The target is an HAD-IIA family hydrolase from Pseudomonadota: MPHFDFFIDIDGVLYDGNLPIEGGPETIRFIRSIGGRILLVTNTTRMSVRRVEEQLASFGYDIPGEEIFSVSQATLDYVTRHYGKARCFLITDDSVEDMFRQAGHTVIQDASPRDVDVVVIGVSKWPDFGQLDAAWHLIEGGAEAIAMHRDPTFPDGGIMRLGLGGIVAALESVTDIPITTIGKPNAGFFQLALAKSGFDPEHTIMVGDSLEADIRGARSVGLKTLFVRSGTNANAPTPVDSDWELPSIGALPKWYRETFQS

The starting binder is a nanobody (VHH): EVQLVESGGGLVQTGGSLRLSCTASGSLFSRLRLGWYRQVPGTQYELVAGINHRGYAFYEDSVKGRFTISRDNAKNTLYLQMNSLKPEDTGMYYCAGKLPREILLSWGQGTQVTVSS

A model of the two together, with the target as the first chain:
């Protein structure tokens, strides 16, 4: 019987807004019962890991915070790997600044300093023009520009808003190289998750609802893929380019038994 | 992808100097973000120095003032000048690089630096 560990997306897989996906908690217990390890993977920067952990618990999930790998953690891991201890200009929320300080990076609050190694962009709100202009001058001075993701839009109270991808496009109009983007579907995101978890890529299944972010991303680094129709791409035409597909994560225990246990 | 080959390691006494070189295959060198990393066997590797495509250099605190990273795009070569070497500088030194959009580093095979007391 094969051993698998699981990367699992959160939104559209474990819950959809304020509604849990049926059978989700039971599936988590099943994966643990067969010796599988779990790492949740998410591109959102708008909800802290603690808030995600609390919301999961309210739905009956028993998933501790150390089993959650956010794009903010992935960004921190990237900066640490490439710079050691870096001087960082952060256009992020305060919880990300705290993460960088605790990891030994220097967080620069004043746009005046010219000795900045990285500029990190992961805003929850639009920066003003002055912040963007300061970021550009730091990039011109040698700092690497890093964006947590490049989604072009995001939902906000029932209205679609211009997202981080718009800020990235604006800065890319004046930079000489593309801005490094960390989050899914980038191969590097999954490699950072593998390094943190210690999972073997040949024995890891990515469970996701997004064909672009989750499935194509995971396949690019040799993970097995399990597409679920409970979220973003629920109505995608068959066939999809995934190793397996299910109507939801709740169907996983039956599918696993039928596929691998005879 | 990018293939990197290091040279210049060796045995040197405390206070001595070495110059490491790293050559890249292919035509992508001038776009690379490059660095030197070191590892003592059985431990994690650490950044020693890095340099971006425009020549902005940065250093780990323990080597500032002693080590100088540089690049020569015409020769597709990255350098690390290591002066005032100490026994704690002993380790395997790796050249590493990435293209601007990539997150993962491509690594060389390493060159041994040994500093005798």
């Amino acid at each position: 019987m094969p051993h698998f560990d699981f990367f699992i997306d959160i939104d559209g897989v474990l819950y959809d807004g304020n509604l849990p996906i049926e059978g989700g908690p039971e599936t988590i217990r099943f994966i643990r019962s067969i010796g599988g390890r779990i790492l949740l993977v998410t591109n959102t920067t708008r909800m802290s890991v603690r808030r995600v952990e609390e919301q999961l618990a309210s739905f009956g999930y028993d998933i501790p915070g150390e089993e959650i790998f956010s794009v903010s953690q992935a960004t921190l891991d990237y900066v640490t790997r490439h710079y050691g201890k870096a001087r960082c200009f952060l256009i992020t929320d305060d919880s990300v600044e705290d993460m960088f300080r605790q990891a030994g990076h220097t967080v620069i609050q004043d746009a005046s300093p010219r000795d900045v190694d990285v500029v990190v962009i992961g805003v929850s709100k639009w920066p003003d023009f002055g912040q963007l202009d300061a970021a550009w001058h730091l990039i011109e001075g040698g700092a690497e520009a890093i964006a947590m993701h490049r989604d072009p839009t995001f939902p906000d109270g029932g209205i679609m808003r211009l997202g981080l991808g718009g800020i990235v496009a604006a800065l890319e109009s004046v930079t000489d190289i593309p801005i490094t983007t960390i989050g899914k579907p980038n191969a590097g995101f999954f490699q950072l998750a593998l390094a943190k978890s210690g999972f073997d890529p040949e024995h890891t299944i990515m469970v996701g609802d997004s064909l672009e972010a989750d499935i194509r991303g995971a396949r690019s680094v040799g993970l097995k893929t399990l597409f679920v129709r409970s979220g973003t791409n629920a109505n995608a035409p068959t066939p999809v380019d995934s190793d397996w597909e299910l109507p939801s994560i709740g169907a996983l225990p039956k599918w696993y038994r039928e596929t691998f246990q005879s | 992808e990018v293939q990197l080959v290091e040279s210049g390691g060796g045995l040197v006494q405390t206070g001595g100097s070495l110059r490491l070189s790293c050559t890249a295959s292919g035509s992508l060198f001038s776009r690379l973000r490059l660095g030197w990393y070191r590892q003592v066997p059985g431990t994690q590797y650490e950044l020693v120095a890095g340099i971006n495509h425009r020549g902005y250099a940065f250093y780990e605190d323990s080597v500032k003032g002693r080590f100088t990273i540089s690049r020569d795009n015409a020769k597709n070569t990255l350098y690390l000048q290591m002066n005032s070497l100490k026994p704690e500088d002993t380790g395997m030194y790796y050249c590493a690089g990435k293209l601007p959009r990539e997150i993962l580093l491509s690594w060389g095979q390493g060159t041994q630096v040994t500093v005798s007391s």

The site includes helical target residues Tyr78, His82, Tyr83 and Gly188, Glu144 on a strand, and loops bearing Asp117, Gly142 and Ile177. Every structure and binding effect described here is computed rather than measured. Numbering is sequential along each chain, not by an antibody scheme. Each round is compared with the baseline, the best design so far.

Q: What does H53Y+P100N do to the strength of the complex?

A: It is predicted to weaken it greatly. In the baseline, CDR2's His53 hydrogen-bonds to target Asp176, and both it and CDR3's Pro100 rest against target Ile177. A bulkier ring and a more flexible backbone may disturb this fit, but the variant cannot be placed reliably. The starting design stays.

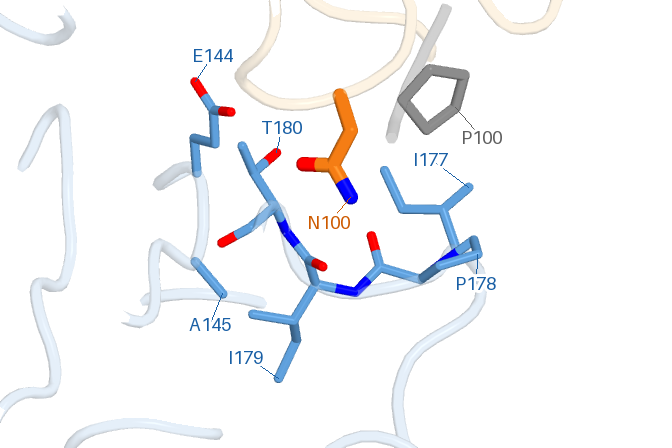
P100N is overlaid on the baseline pose near target Ile177 and Thr180, with the old side chain gray, the new one orange and target residues blue. Only one of the repeated predictions is pictured each time, with dashes for its possible hydrogen bonds; the discussion ignores those that don't recur across predictions.

Q: Does the R54K+K98Y variant hold on to the target more tightly?

A: Seemingly not; its modelled grip loosens sharply. Binder Arg54 in CDR2 forms salt bridges with target Glu140 and Asp176, as CDR3's Lys98 does with target Glu144. Lysine shortens the first side chain, and tyrosine might crowd target Tyr78 and His82. With no dependable pose, neither effect is established, and both mutations are dropped.

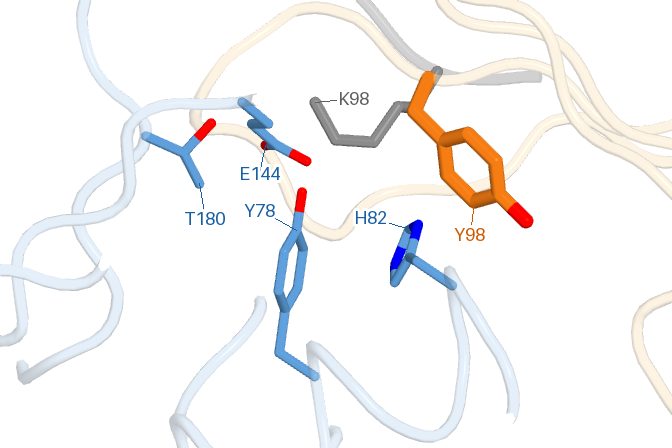
K98Y is overlaid on the baseline pose beside target Tyr78, His82 and Glu144.

Q: Suppose H53K+I103M is introduced. What happens to binding?

A: Predicted binding decreases steeply, so the baseline stands. Lysine replaces the binder ring beside target Asp176 and Ile177. Flexible methionine replaces CDR3's branched Ile103, which nestles against target Tyr78, Ile182 and Gly188. Either could spoil the shape match, though the new contacts are uncertain.

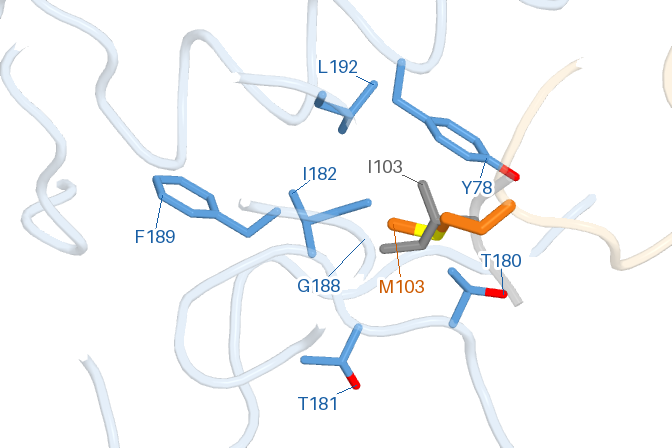
I103M appears with target Tyr78, Ile182 and Gly188.

Q: Does Y56S+L105P undermine what the baseline already does well?

A: Yes, severely, according to the prediction. CDR2's Tyr56 hydrogen-bonds to target Arg87, Asp117 and the Val116 backbone, while CDR3's Leu105 leans on target His82. Serine may be too short to reach these partners, and proline may distort the loop. No convincing complex emerges, and the pair is discarded.

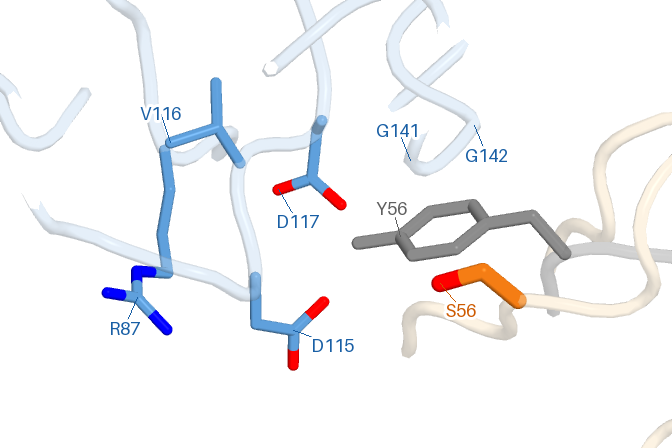
Y56S appears with target Arg87, Val116 and Asp117.

Q: Would the binder bind better or worse after Y56W+F58L+L104F?

A: Far worse, the prediction suggests, and none is kept. Tryptophan enlarges the binder ring beside target Asp117 and Gly142, leucine removes CDR2's aromatic contact with target Tyr83, and phenylalanine adds CDR3 bulk near target Gln191. Without a trustworthy pose, the cause remains open.

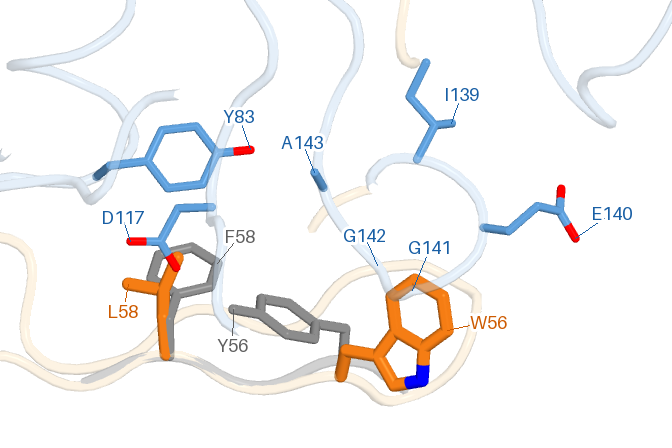
Y56W+F58L is overlaid on the baseline pose near target Tyr83, Asp117 and Gly142.

Q: What does K98D+L105R do to the strength of the complex?

A: It weakens the modelled complex drastically, leaving its arrangement unclear. Binder Asp98 would bring negative charge toward target Glu144, perhaps causing repulsion. Binder Arg105 would put a long, charged side chain where leucine meets target His82. The baseline is unchanged.

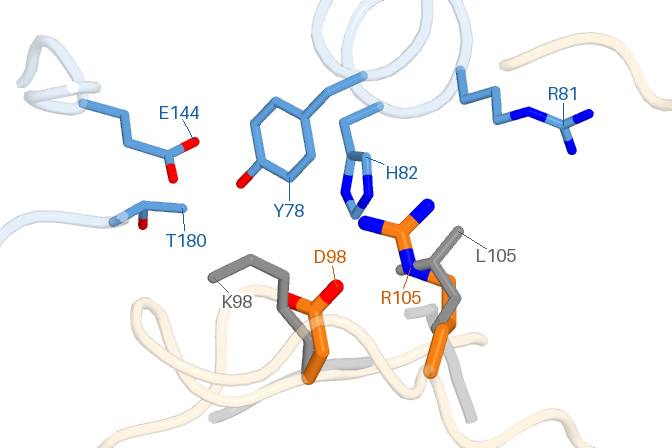
K98D+L105R is overlaid on the baseline pose near target Arg81, His82 and Glu144.

Q: Does the R33K+H53F+P100L variant hold on more tightly?

A: Seemingly not; its predicted grip is far looser. CDR1's Arg33 pairs with target Glu144 and hydrogen-bonds to target Tyr83; lysine keeps the charge with fewer bonding options. The binder also gives up His53's polar ring and Pro100's rigidity. No reliable structure separates these effects, and the variant is set aside.

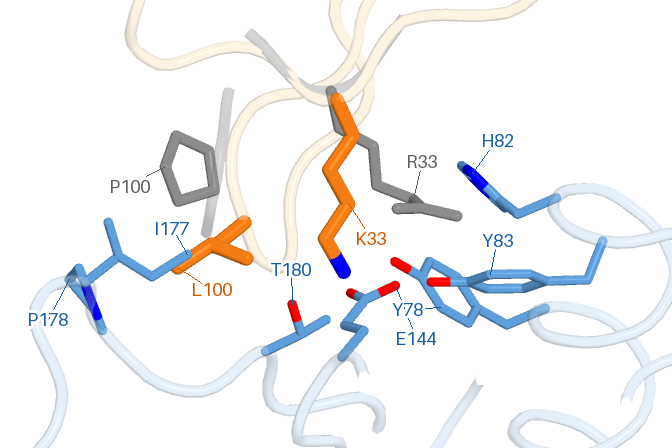
R33K+P100L is overlaid on the baseline pose near target Tyr83, Glu144 and Ile177.

Q: If R33E+I103V is introduced, what happens to binding?

A: Computed binding falls a long way, and the starting design remains the baseline. Binder Glu33 reverses the charge facing target Glu144, while Val103 offers less hydrophobic surface to target Tyr78 and Ile182. Repulsion and looser packing are plausible, although the variant's placement is unresolved.

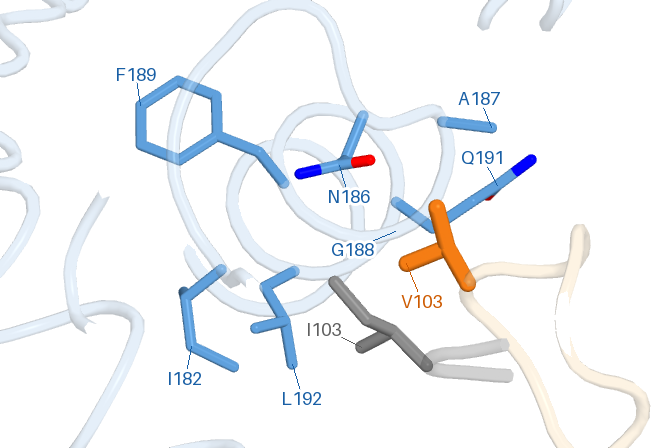
I103V is overlaid on the baseline pose near target Ile182, Gly188 and Leu192.

Q: Does L28D+Y56H+I103L undermine what the baseline already does well?

A: No, it builds on it, improving predicted binding, and all three carry forward. Binder Leu103 keeps isoleucine's contacts and adds target Asn186 and Leu192, so its different branching may suit this largely hydrophobic patch. Binder His56 retains the target Asp117 hydrogen bond and Gly142 contact but releases Arg87 and Val116. CDR1 position 28 has no lasting target contact before or after. The gain, attributable only to the trio, comes despite binder Lys98 losing its salt bridge.

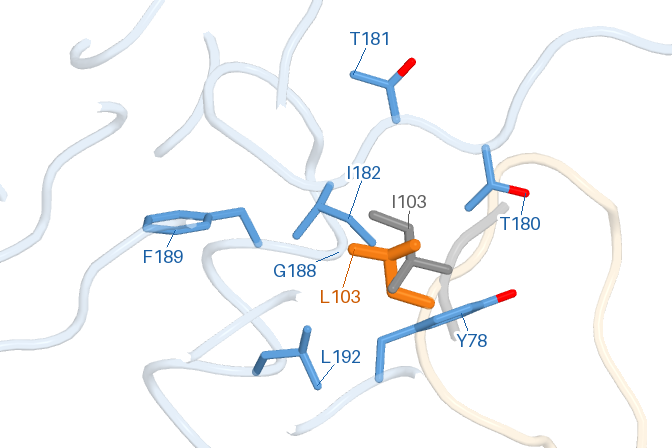
I103L appears with target Tyr78, Ile182 and Leu192.

Q: Would the binder bind better or worse after H53F+R54Q?

A: Better, by prediction, and both join the baseline. Binder Phe53 lies against target Pro178, replacing histidine's contacts with Asp176 and Ile177. Binder Gln54 trades arginine's salt bridges for a hydrogen bond to the target Ile139 backbone and packing against Gly142 and Ile177, which binder Pro100 no longer touches. Close fit may matter more here than charge pairing. H53F also appears in round seven, so a losing combination need not condemn each member.

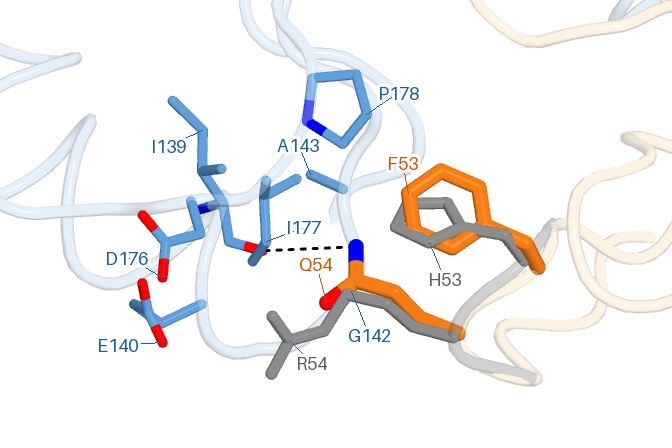
H53F+R54Q appears with target Ile139, Gly142, Ile177 and Pro178.

Q: What does R33K+F58Y do to the strength of the complex?

A: Nothing notable is predicted, so neither is adopted. Binder Arg33 now touches target His82 and bonds to its backbone, whereas Lys33 rests on target Tyr83. Binder Tyr58 preserves the ring contact with Tyr83 and adds a bond to that same His82 backbone, possibly offsetting the loss.

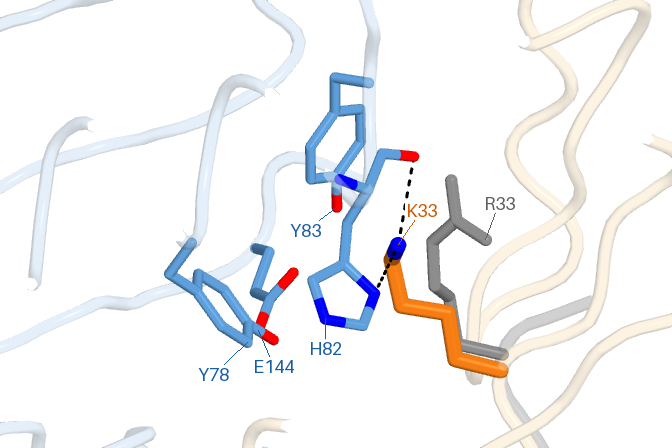
R33K appears with target His82, Tyr83 and Glu144.

Q: Does the G55D+K98A variant hold on more tightly?

A: Seemingly yes; its computed grip tightens, and it becomes the baseline. CDR2 position 55 makes no persistent contact either way. Binder Ala98 gives up lysine's hydrogen bond and packing with target Tyr78 and only grazes His82. Binder Arg33 takes over at Tyr78, perhaps because alanine leaves room. Binder Gln54 gains a bond to the target Ala143 backbone, while Pro100 lets go of target Pro178 and Thr180. Either mutation could contribute.

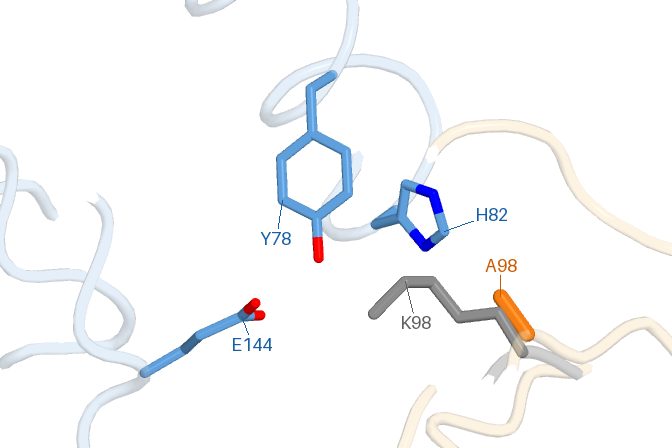
K98A appears with target Tyr78, His82 and Glu144.

Q: Suppose Q54F+L103W is introduced. What happens to binding?

A: Predicted binding decreases, and the baseline holds. Binder Phe54 still touches target Gly142 and Ile177, but its ring cannot replace glutamine's hydrogen bonds to the target backbone. Binder Trp103 reaches the same partners as leucine despite its bulk. Meanwhile, binder Phe53 loses target Pro178, and Arg33 shifts its packing from target Tyr78 to His82 and Tyr83. Lost bonds or crowding may be responsible.

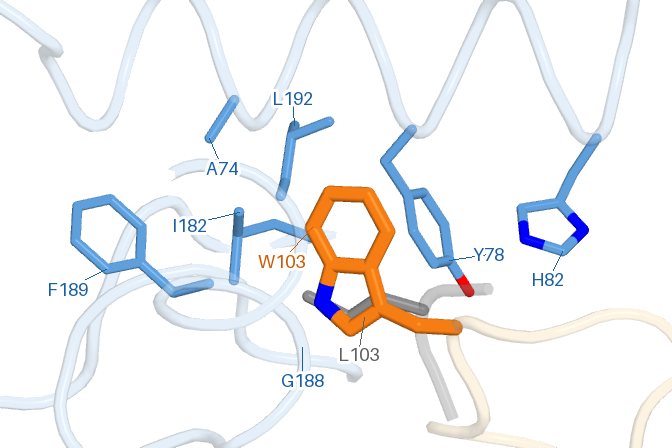
L103W appears with target Tyr78, His82, Ile182 and Leu192.

Q: Does F58Y+L103I+L104S undermine what the baseline already does well?

A: Yes, it is expected to weaken binding, and it is not kept. Binder Ser104 hydrogen-bonds to target Gln191 but forfeits leucine's packing against Arg81, Gln191 and Leu192. Binder Ile103 keeps the same partners, Tyr58 again bonds to the target His82 backbone, and Arg33 shifts as in the previous round. Lost packing at 104 is a plausible cause, though it is not isolated.

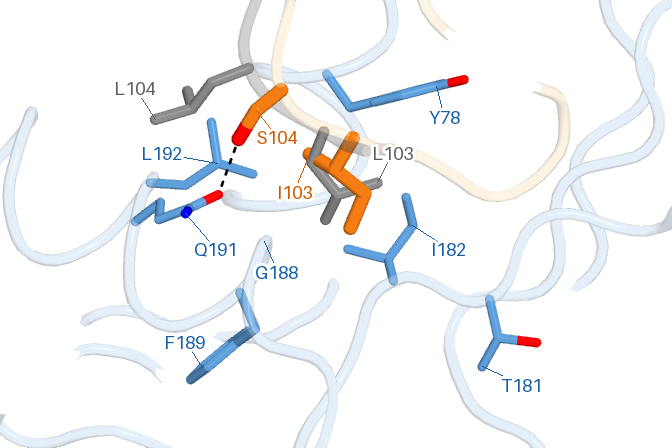
L103I+L104S appears with target Tyr78, Gln191 and Leu192.

The best design carries L28D+H53F+R54Q+G55D+Y56H+K98A+I103L and is predicted to bind far better than the start, with a confidently modelled interface: EVQLVESGGGLVQTGGSLRLSCTASGSDFSRLRLGWYRQVPGTQYELVAGINFQDHAFYEDSVKGRFTISRDNAKNTLYLQMNSLKPEDTGMYYCAGALPRELLLSWGQGTQVTVSS

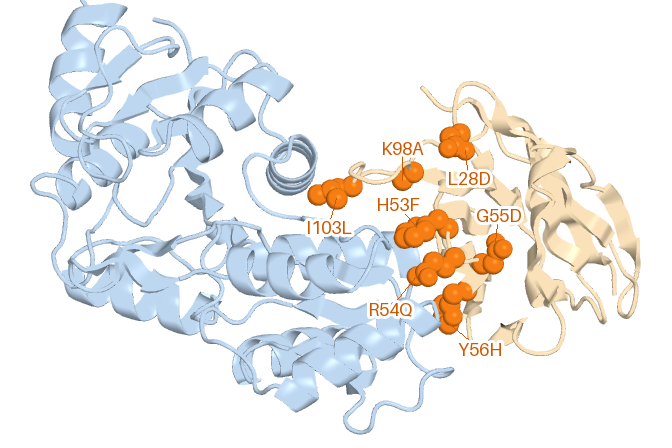
The final complex shows the target in pale blue and the binder in pale orange, with side chains that differ from the start as orange spheres.

The predictions favor leucines at binder positions 103 to 105, covering target Tyr78, His82, Ile182 and Leu192, with Phe58 and framework Leu47 against target Tyr83. In CDR2, they favor a nonpolar ring at 53 beside target Ile177 and Pro178, a neutral amide at 54 that bonds to the target backbone, and a compact polar ring at 56 for target Asp117. Binder Asn52 and framework Tyr37 add bonds to the target backbone, though neither is varied. Near target Glu144, the preferred arrangement is a positive side chain at binder 33 with a small one at 98.

The predictions discourage combinations with acidic residues at 33 or 98, a replacement for Pro100, phenylalanine at 54, tryptophan at 56 or 103, or loss of the leucines at 104 and 105. Because every round changes several residues, each single-position preference remains an inference.